# Reading the interface of a minibinder against a probable thioesterase

The target is a probable thioesterase protein, or possibly one domain of it. The binding site centres on a β-strand, flanked by helices and loops, and the binder is a 73-residue minibinder.

Target sequence: MSVDDRPLASFRVSMRDIDIYGHVHNSVYLDYCEDAVVEFLRHREILGHFRHTTSGVAYHVKKAEITFHNPIDVDDVVEAKVAVEKIGRTSLAFTIELFRRRDGAHCATAGLVWVCVALSDSRPTPIPEATRAALSQG

Starting binder: GPLVELPDGVKIDPENLTEEDREEIFAKPDLSIVIIRQKKDKPILSFSGPDLEYENEKGYLVYVFLVRSLRVN

Backbone model:
Amino acid sequence: MSVDDRPLASFRVSMRDIDIYGHVHNSVYLDYCEDAVVEFLRHREILGHFRHTTSGVAYHVKKAEITFHNPIDVDDVVEAKVAVEKIGRTSLAFTIELFRRRDGAHCATAGLVWVCVALSDSRPTPIPEATRAALSQG
Amino acid sequence: GPLVELPDGVKIDPENLTEEDREEIFAKPDLSIVIIRQKKDKPILSFSGPDLEYENEKGYLVYVFLVRSLRVN
């Protein structure tokens, strides 16, 4: 079974996402990436591990990087492919590739690092073993 | 490469983060780092207010932002 065949997240660009020059706002790209990671986790039925009420920990985005390749315009649909890049002791890295549906153009390459933190003080804490196991099944 | 200064005065190379650099960033509950790149000859987006802006050796314009949180817009 191929992970690459699964539909990922898709987002339609709205007028509120566009700057005055007709380009998607930079903060909106990061929103797409975060939403794509959440949809990736939802599709694998492991999203509950990342809700503090069920897991006893929280996850903070501590690093984001994005490299832009091609623009995205109003009414475009953006498709995202997500992979787990690294599972560290307290940190979790994802890669996200964004594509423009109308022609398949590769629009951005992104990375997000989530850090597992204690609810009491937001300091880094080890990723729960059950969560590590669930992430490794993919 | 160019260094960005964290609020406590520590300087880090955003494109060559060491494990110690990551610990400095990750341990601070209200500090996150955003790194954005676009090709110099194909700029797609405009950015204002980065903490560091430079051209790297691969021909990318690099913008670094130190922000309080990335959890919400």

All structures and effects on binding described here come from computational prediction, not from laboratory measurement.

In the starting design, binder I33, I35 and R37 pair backbone to backbone with target K62, A64, I66 and F68. Binder F26 rests on target K62, V113 and V115, while binder loop residues I44, L45 and F47 gather around target F68. Each mutant is made from the best design so far and compared with it, and its edits carry forward only if it ranks higher.

## I35Y

Problem: Binder I35 pairs with the backbone of target A64 and I66 and leans on E65. Is I35Y expected to enhance or reduce affinity?

Solution: It is expected to reduce it. Tyrosine keeps those contacts and adds target K63, so the contacts do not explain the loss. Perhaps compact, β-branched isoleucine supports the paired strand better.

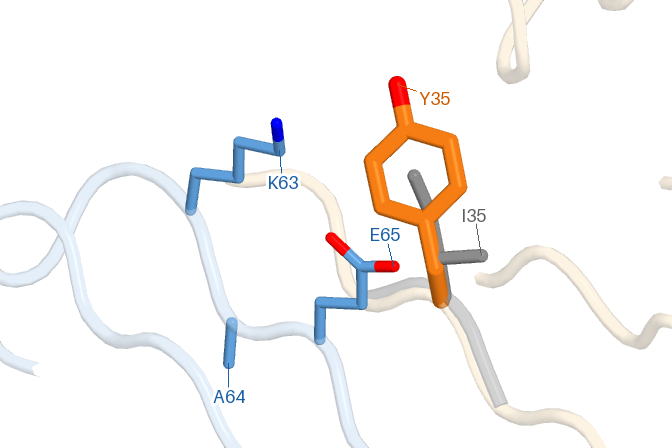
I35Y beside target K63, A64 and E65, with the old side chain gray, the new one orange and target residues blue. The close-ups each come from a single predicted structure, whose polar contacts are dashed; the discussion ignores those that don't recur across predictions.

## S32D/I35E

Problem: On the same binder strand, S32 hydrogen-bonds to the backbone of target V61 and touches K62, while I35 lies against target E65. How should S32D/I35E rank against the best design so far?

Solution: Far below it in predicted binding, with no reliable bound arrangement. A carboxylate beside target E65 may be repelled, but the two edits cannot be judged separately.

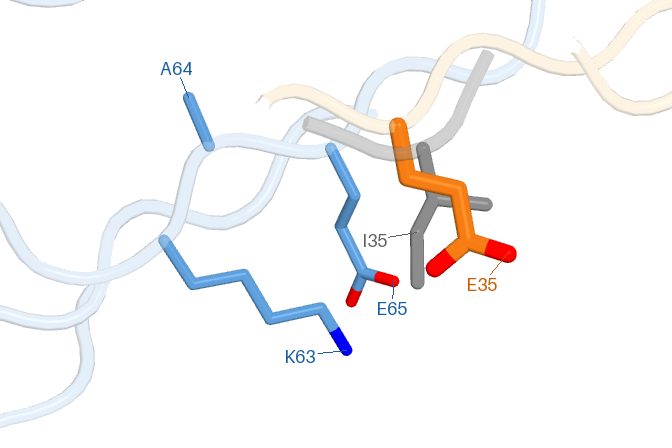
I35E with target K63, A64 and E65.

## L70K

Problem: L70, in the binder's C-terminal loop, rests against target V61. Would you expect L70K to loosen the binder's hold?

Solution: No, the predicted hold tightens, and L70K carries forward. Lysine forms a salt bridge with target E34, and its backbone hydrogen-bonds to that of V61. A long, positively charged side chain probably suits this acidic neighbour and helps seat the loop along the target strand.

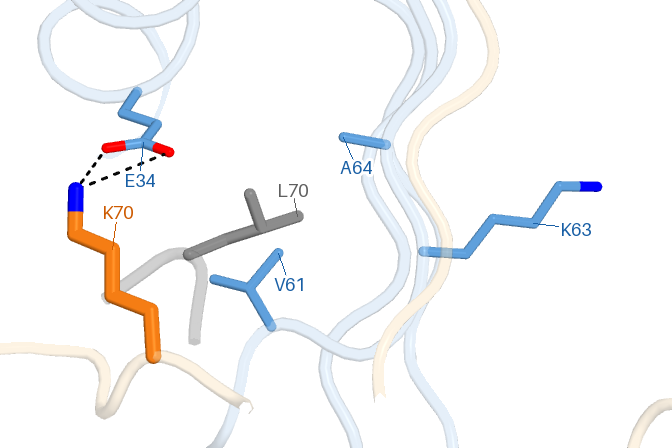
L70K among target E34, V61, K63 and A64.

## V72A

Problem: Further along that loop, binder V72 pairs with the backbone of target Y59 and nestles against Y59 and W114. Would V72A be a gain or a loss for binding?

Solution: A predicted loss. Alanine keeps the same partners, but binder S32 and S69 lose their hydrogen bonds to target V61 and K62. A lone methyl group probably fills the space by the aromatic rings less well.

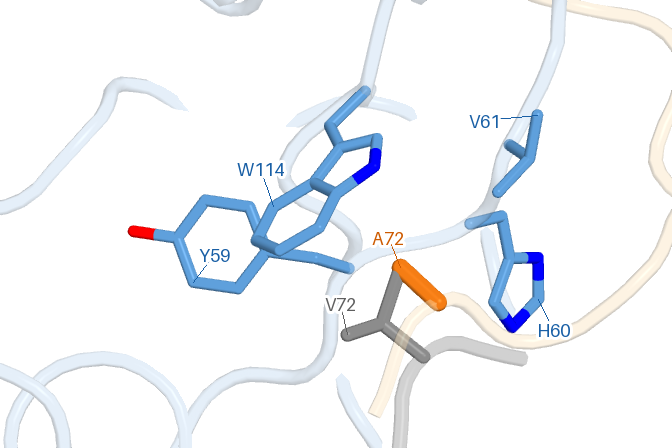
V72A with target Y59, H60, V61 and W114.

## I33W/V34H

Problem: Binder strand residue I33 pairs with target K62 and A64 and touches K63, while its neighbour V34 only grazes target L30 and A64. In short, what is the expected effect of I33W/V34H?

Solution: It is expected to diminish binding greatly. Tryptophan preserves the old contacts and histidine presses on target L30 and A64, but binder I25 loses its backbone hydrogen bond to target K62. Either the added bulk or a polar ring on a nonpolar patch could be responsible.

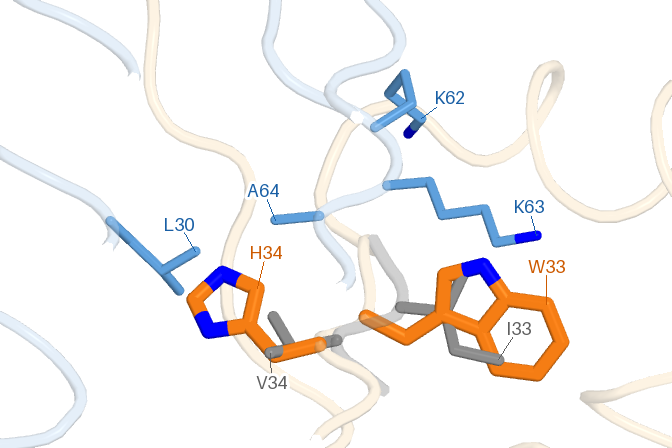
I33W/V34H against target L30, K62, K63 and A64.

## L45I/F47D

Problem: Binder loop residues L45 and F47 both touch target N26, and L45 also meets target F68. Would L45I/F47D be expected to raise or lower binding?

Solution: Neither; predicted binding is about the same. Both positions lose steady contact, while binder Q38 reaches target F68 and binder R71 reaches target A58. These gains may compensate, or the lost packing may matter little.

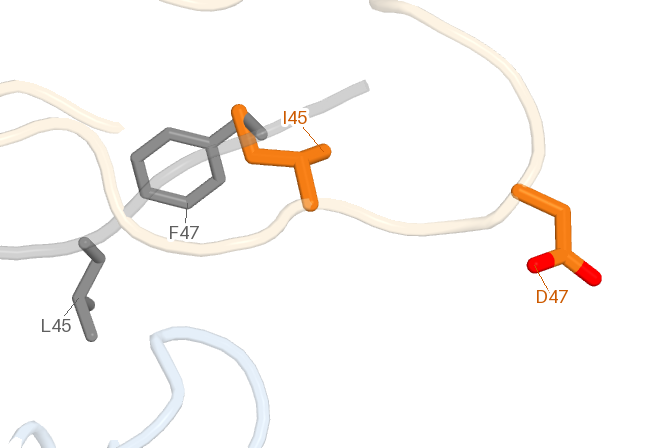
L45I/F47D, with the old binder overlaid on the new pose and no target residue near enough to draw.

## R71S

Problem: Binder loop residue R71 hydrogen-bonds to target H52 and lies against both H52 and H60. Is R71S expected to enhance or reduce affinity?

Solution: It is expected to do neither. Serine only brushes target Y59 and H60, which suggests that arginine's contacts barely repay the cost of ordering its flexible side chain.

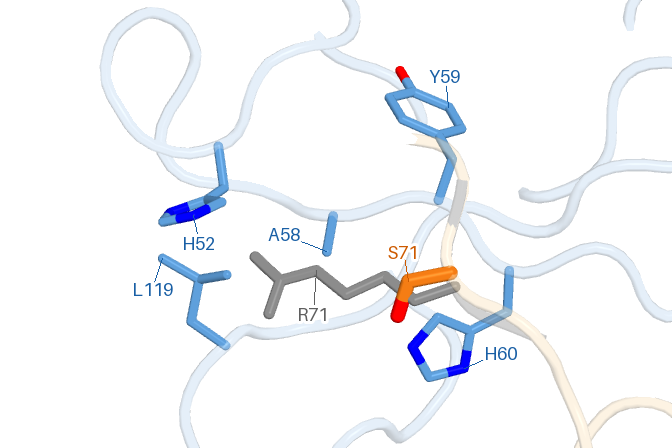
R71S with target H52, A58, Y59, H60 and L119.

## L17M

Problem: L17 sits in a binder loop and touches target K63. Where should L17M rank against the best design so far?

Solution: Above it in predicted binding, so L17M joins L70K. Methionine still touches target K63, the backbone of binder A27 gains a hydrogen bond to target R123, and binder R71 meets target A58. The unbranched chain may fit more easily along lysine's hydrocarbon stem, though the local contact alone does not explain the gain.

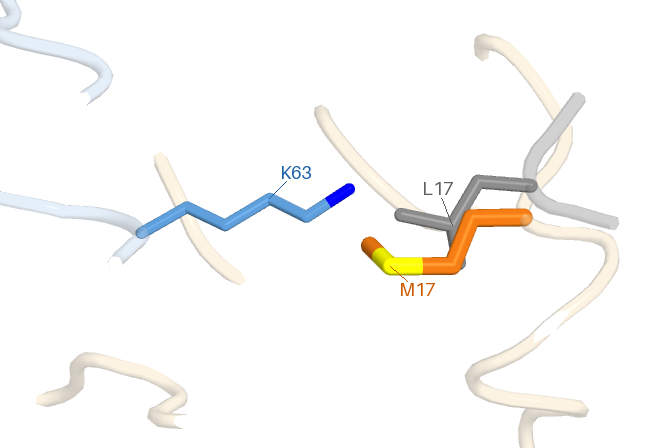
L17M beside target K63.

## P29L/S69W

Problem: In the binder's loops, P29 rests on target S122 and S69 hydrogen-bonds to target K62. Would you expect P29L/S69W to loosen the hold?

Solution: Yes, the modelled hold loosens sharply. Leucine finds no lasting partner, and tryptophan trades the hydrogen bond for packing against target H60. Binder I25, F26 and A27 also lose contacts with target K62, V113 and R123, respectively. Losing proline's rigidity or adding tryptophan's bulk could each displace that stretch.

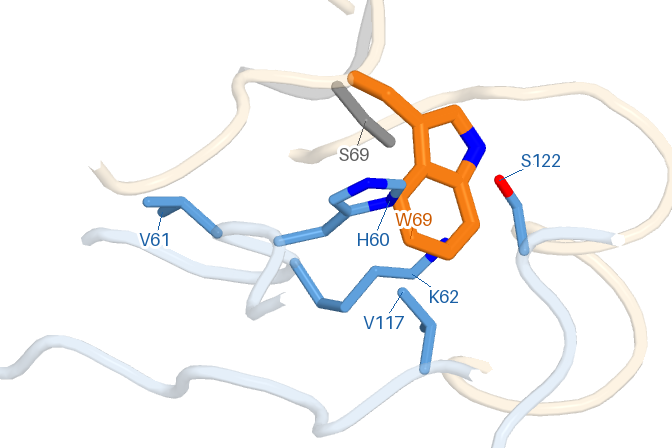
S69W among target H60, V61, K62, V117 and S122.

## L45W

Problem: Binder L45 lies against target N26 and F68. Would L45W be a gain or a loss for binding?

Solution: Neither one, by prediction. Tryptophan keeps target F68 and exchanges N26 for Y29. This loop position seems to have room for a large ring without profiting from it.

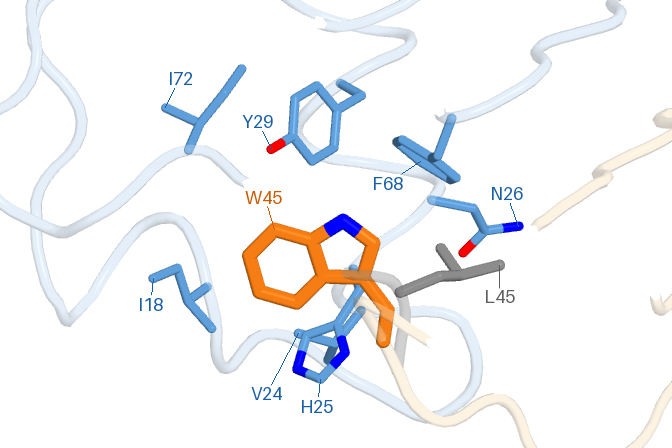
L45W with nearby target residues including N26, Y29 and F68.

## I35F

Problem: Binder I35 sits mid-strand, bonded to target A64 and I66 and touching E65. Briefly, what effect on binding is expected from I35F?

Solution: It is expected to diminish binding. Phenylalanine keeps those contacts and adds target K63, and binder I44 gains target H69. However, binder I25 and R37 lose hydrogen bonds to target K62 and T67, and binder P29 leaves target S122. Since tyrosine also ranks lower, an aromatic ring seems a poor substitute for isoleucine's shape.

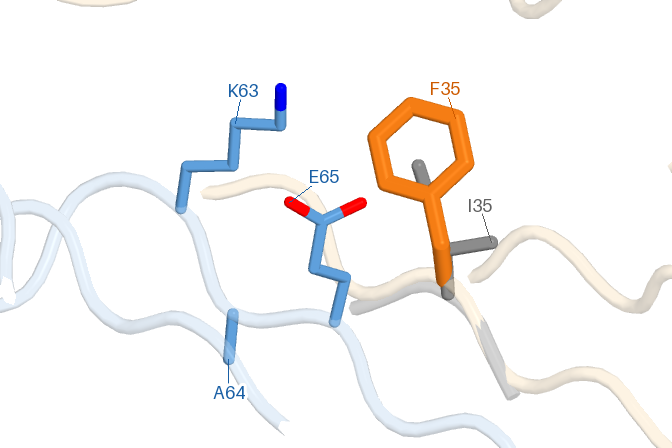
I35F beside target K63, A64 and E65.

## V72W/N73M

Problem: At the binder's tip, V72 pairs with target Y59 and touches W114, while N73 skims target F50 and R51. Would V72W/N73M be expected to raise or lower binding?

Solution: It is predicted to lower it. Methionine takes over the backbone bond to target Y59 and contacts V61 and W114, leaving tryptophan only glancing contacts. Binder K70 loses its salt bridge, and binder S32 and S69 lose hydrogen bonds. The tail appears to slip by one residue, at its neighbours' expense.

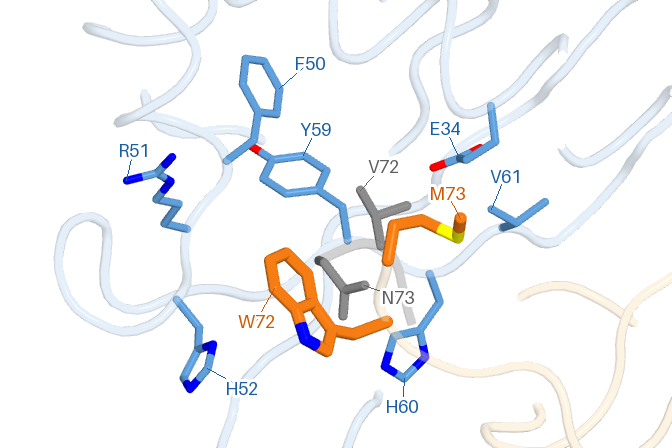
V72W/N73M with target residues including E34, Y59, H60 and V61.

## I33Q/I35L

Problem: Binder I33 and I35 pair with the target strand, their side chains resting on its K63 and E65. Is I33Q/I35L expected to enhance or reduce affinity?

Solution: It is expected to reduce it. The backbone pairing survives, glutamine hydrogen-bonds to target K63, and leucine still touches E65, so the contacts offer little explanation. Both edits remove β-branching, which may make the strand less stable.

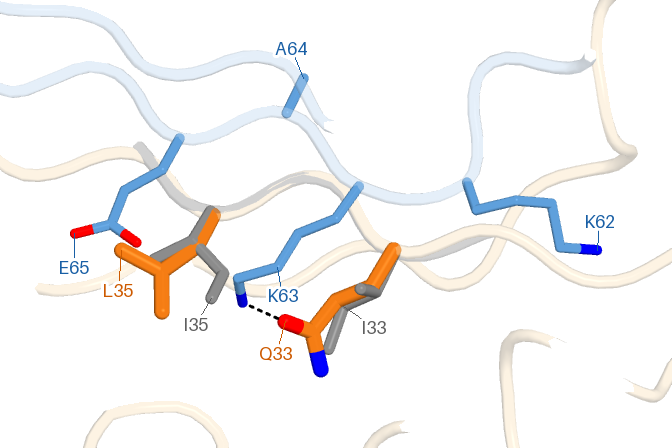
I33Q/I35L along target K62, K63, A64 and E65.

## L45I/F65T

Problem: Binder L45 contacts target N26 and F68, while F65, on another binder strand, scarcely reaches target N26. How should L45I/F65T rank against the best design so far?

Solution: About level in predicted binding. Isoleucine keeps only target F68, and threonine has no steady partner. Binder K42 and I44 gain contacts at the target's H69–N70 loop, while binder P29 leaves target S122. Neither edited side chain seems decisive.

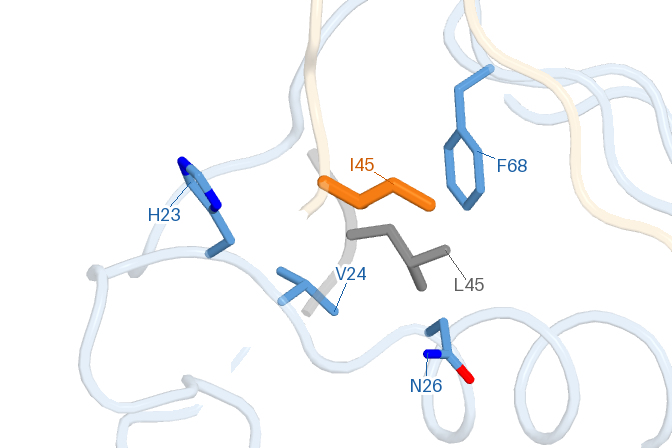
L45I with target H23, V24, N26 and F68.

## K39Q

Problem: Binder K39 lies on the pairing strand and has no regular contact with the target. Would you expect K39Q to loosen the hold?

Solution: No, the predicted hold is essentially unchanged. Glutamine also stays clear of the target, although binder R37 adds packing against target E65. Charge at this position probably matters little.

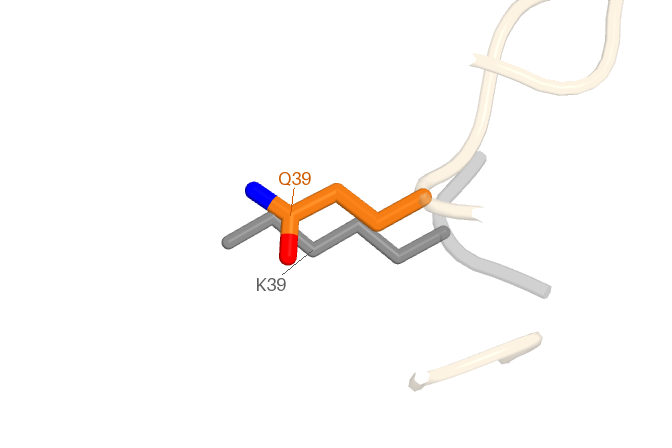
K39Q, with no target residue close enough to show.

## M17W/K70T

Problem: Binder M17 touches target K63, and binder K70 forms a salt bridge with target E34 and a backbone bond with V61. Would M17W/K70T be a gain or a loss?

Solution: A large predicted loss. Tryptophan still meets target K63, but threonine has no lasting contact, and binder A27 and S69 lose hydrogen bonds to target R123 and K62. Removing lysine is a plausible cause, given L70K, though tryptophan may contribute.

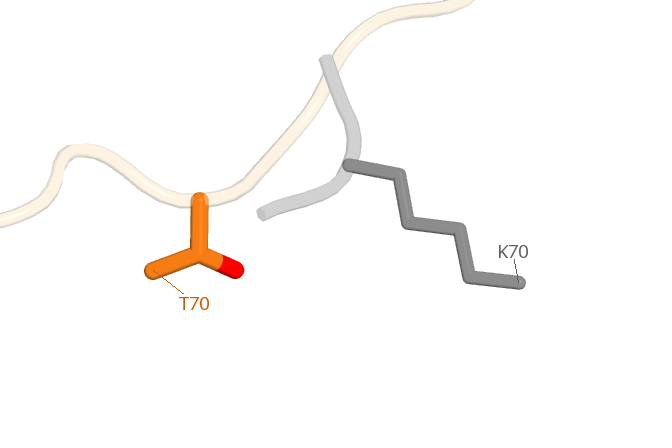
K70T, with the old binder superimposed on the new pose and no target residue within drawing range.

## I36F/S46D

Problem: Binder strand residue I36 contacts target N26, I66 and F68, while binder loop residue S46 grazes target D19 and N26. In brief, what is the expected effect of I36F/S46D?

Solution: It is expected to enhance binding, and both edits carry forward. Phenylalanine lies against target L30, I66 and F68, while aspartate only brushes N26. Binder V34 now contacts target A64, and binder K42 hydrogen-bonds to target H69 and N70. The ring plausibly fills a hydrophobic patch better, but neither edit is tested alone.

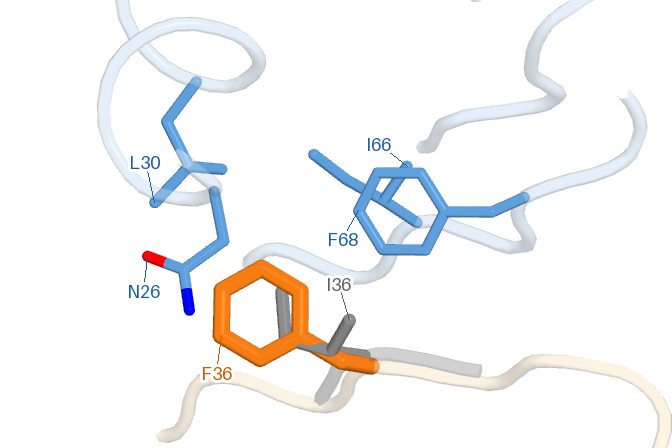
I36F among target N26, L30, I66 and F68.

## R37K

Problem: Binder strand residue R37 forms a salt bridge with target E65, pairs with I66 and F68, and touches T67. Would R37K be expected to raise or lower binding?

Solution: Neither; computed binding stays about the same. Lysine retains all these interactions, suggesting that either long, positive side chain serves.

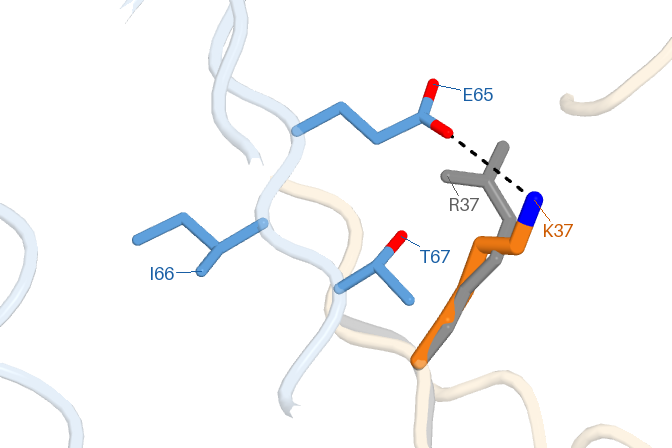
R37K beside target E65, I66 and T67.

## K42Y

Problem: Binder loop residue K42 hydrogen-bonds to target N70 and the backbone of H69. Is K42Y expected to enhance or reduce affinity?

Solution: It is expected to reduce it. Tyrosine gives up both bonds and rests on target P71. Binder F36 and V72 add contacts with target N26 and H60, but the extra packing apparently cannot replace lysine's polar bonds.

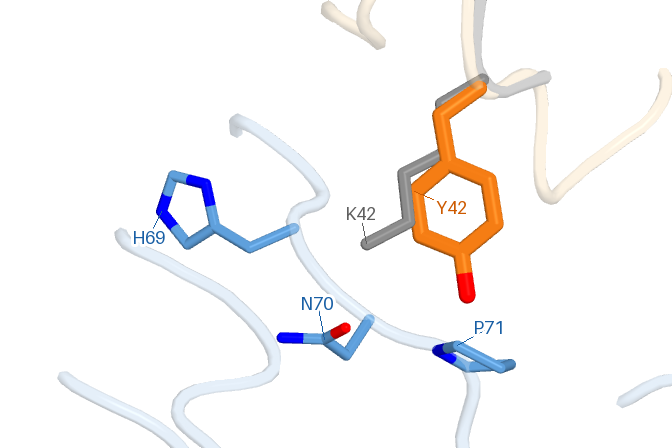
K42Y with target H69, N70 and P71.

## L17M/I36F/S46D/L70K

The best design overall carries these four edits and ranks far above the start in predicted binding, with a confidently modelled interface.

Final binder: GPLVELPDGVKIDPENMTEEDREEIFAKPDLSIVIFRQKKDKPILDFSGPDLEYENEKGYLVYVFLVRSKRVN

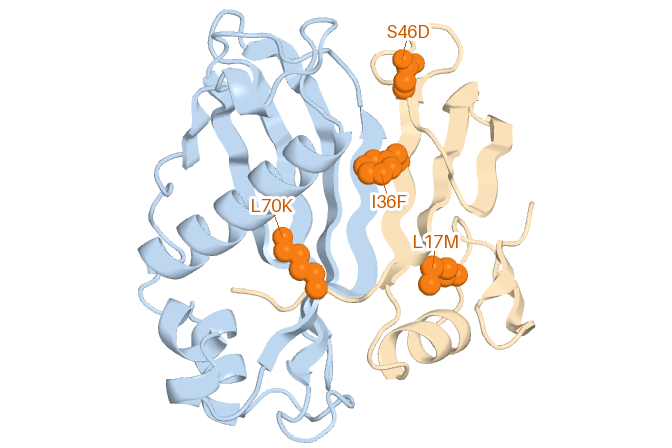
The whole final complex, with the target pale blue, the binder pale orange and side chains that differ from the start as orange spheres.

## What this target wants from a binder

The predictions favor a binder strand paired with target K62 through F68. Isoleucine is preferred at binder positions 33 and 35, and either arginine or lysine at 37, opposite target E65. Binder F36, favored in combination with D46, covers the hydrophobic patch of target L30, I66 and F68.

Around that strand, they favor binder M17 against target K63, K42 as a hydrogen-bond donor to target H69 and N70, and V72 against target Y59 and W114. Lysine is preferred at binder position 70, where its backbone bond to target V61 persists in the final model, although its earlier salt bridge to E34 is not evident there. Binder F26, S32 and S69 surround target K62 in that model, but none is edited alone. Binder positions 39, 45 and 71 tolerate the substitutions tried, as do 47 and 65 in paired edits.

The predictions disfavor aromatic rings at binder position 35, alanine at 72 and tyrosine at 42. The largest predicted losses come from paired edits that put acids or bulky rings into binder positions 32 to 35, replace P29 and S69, or replace M17 and K70. An added contact is no guarantee of improvement, so each edit is best judged by what happens across the whole interface.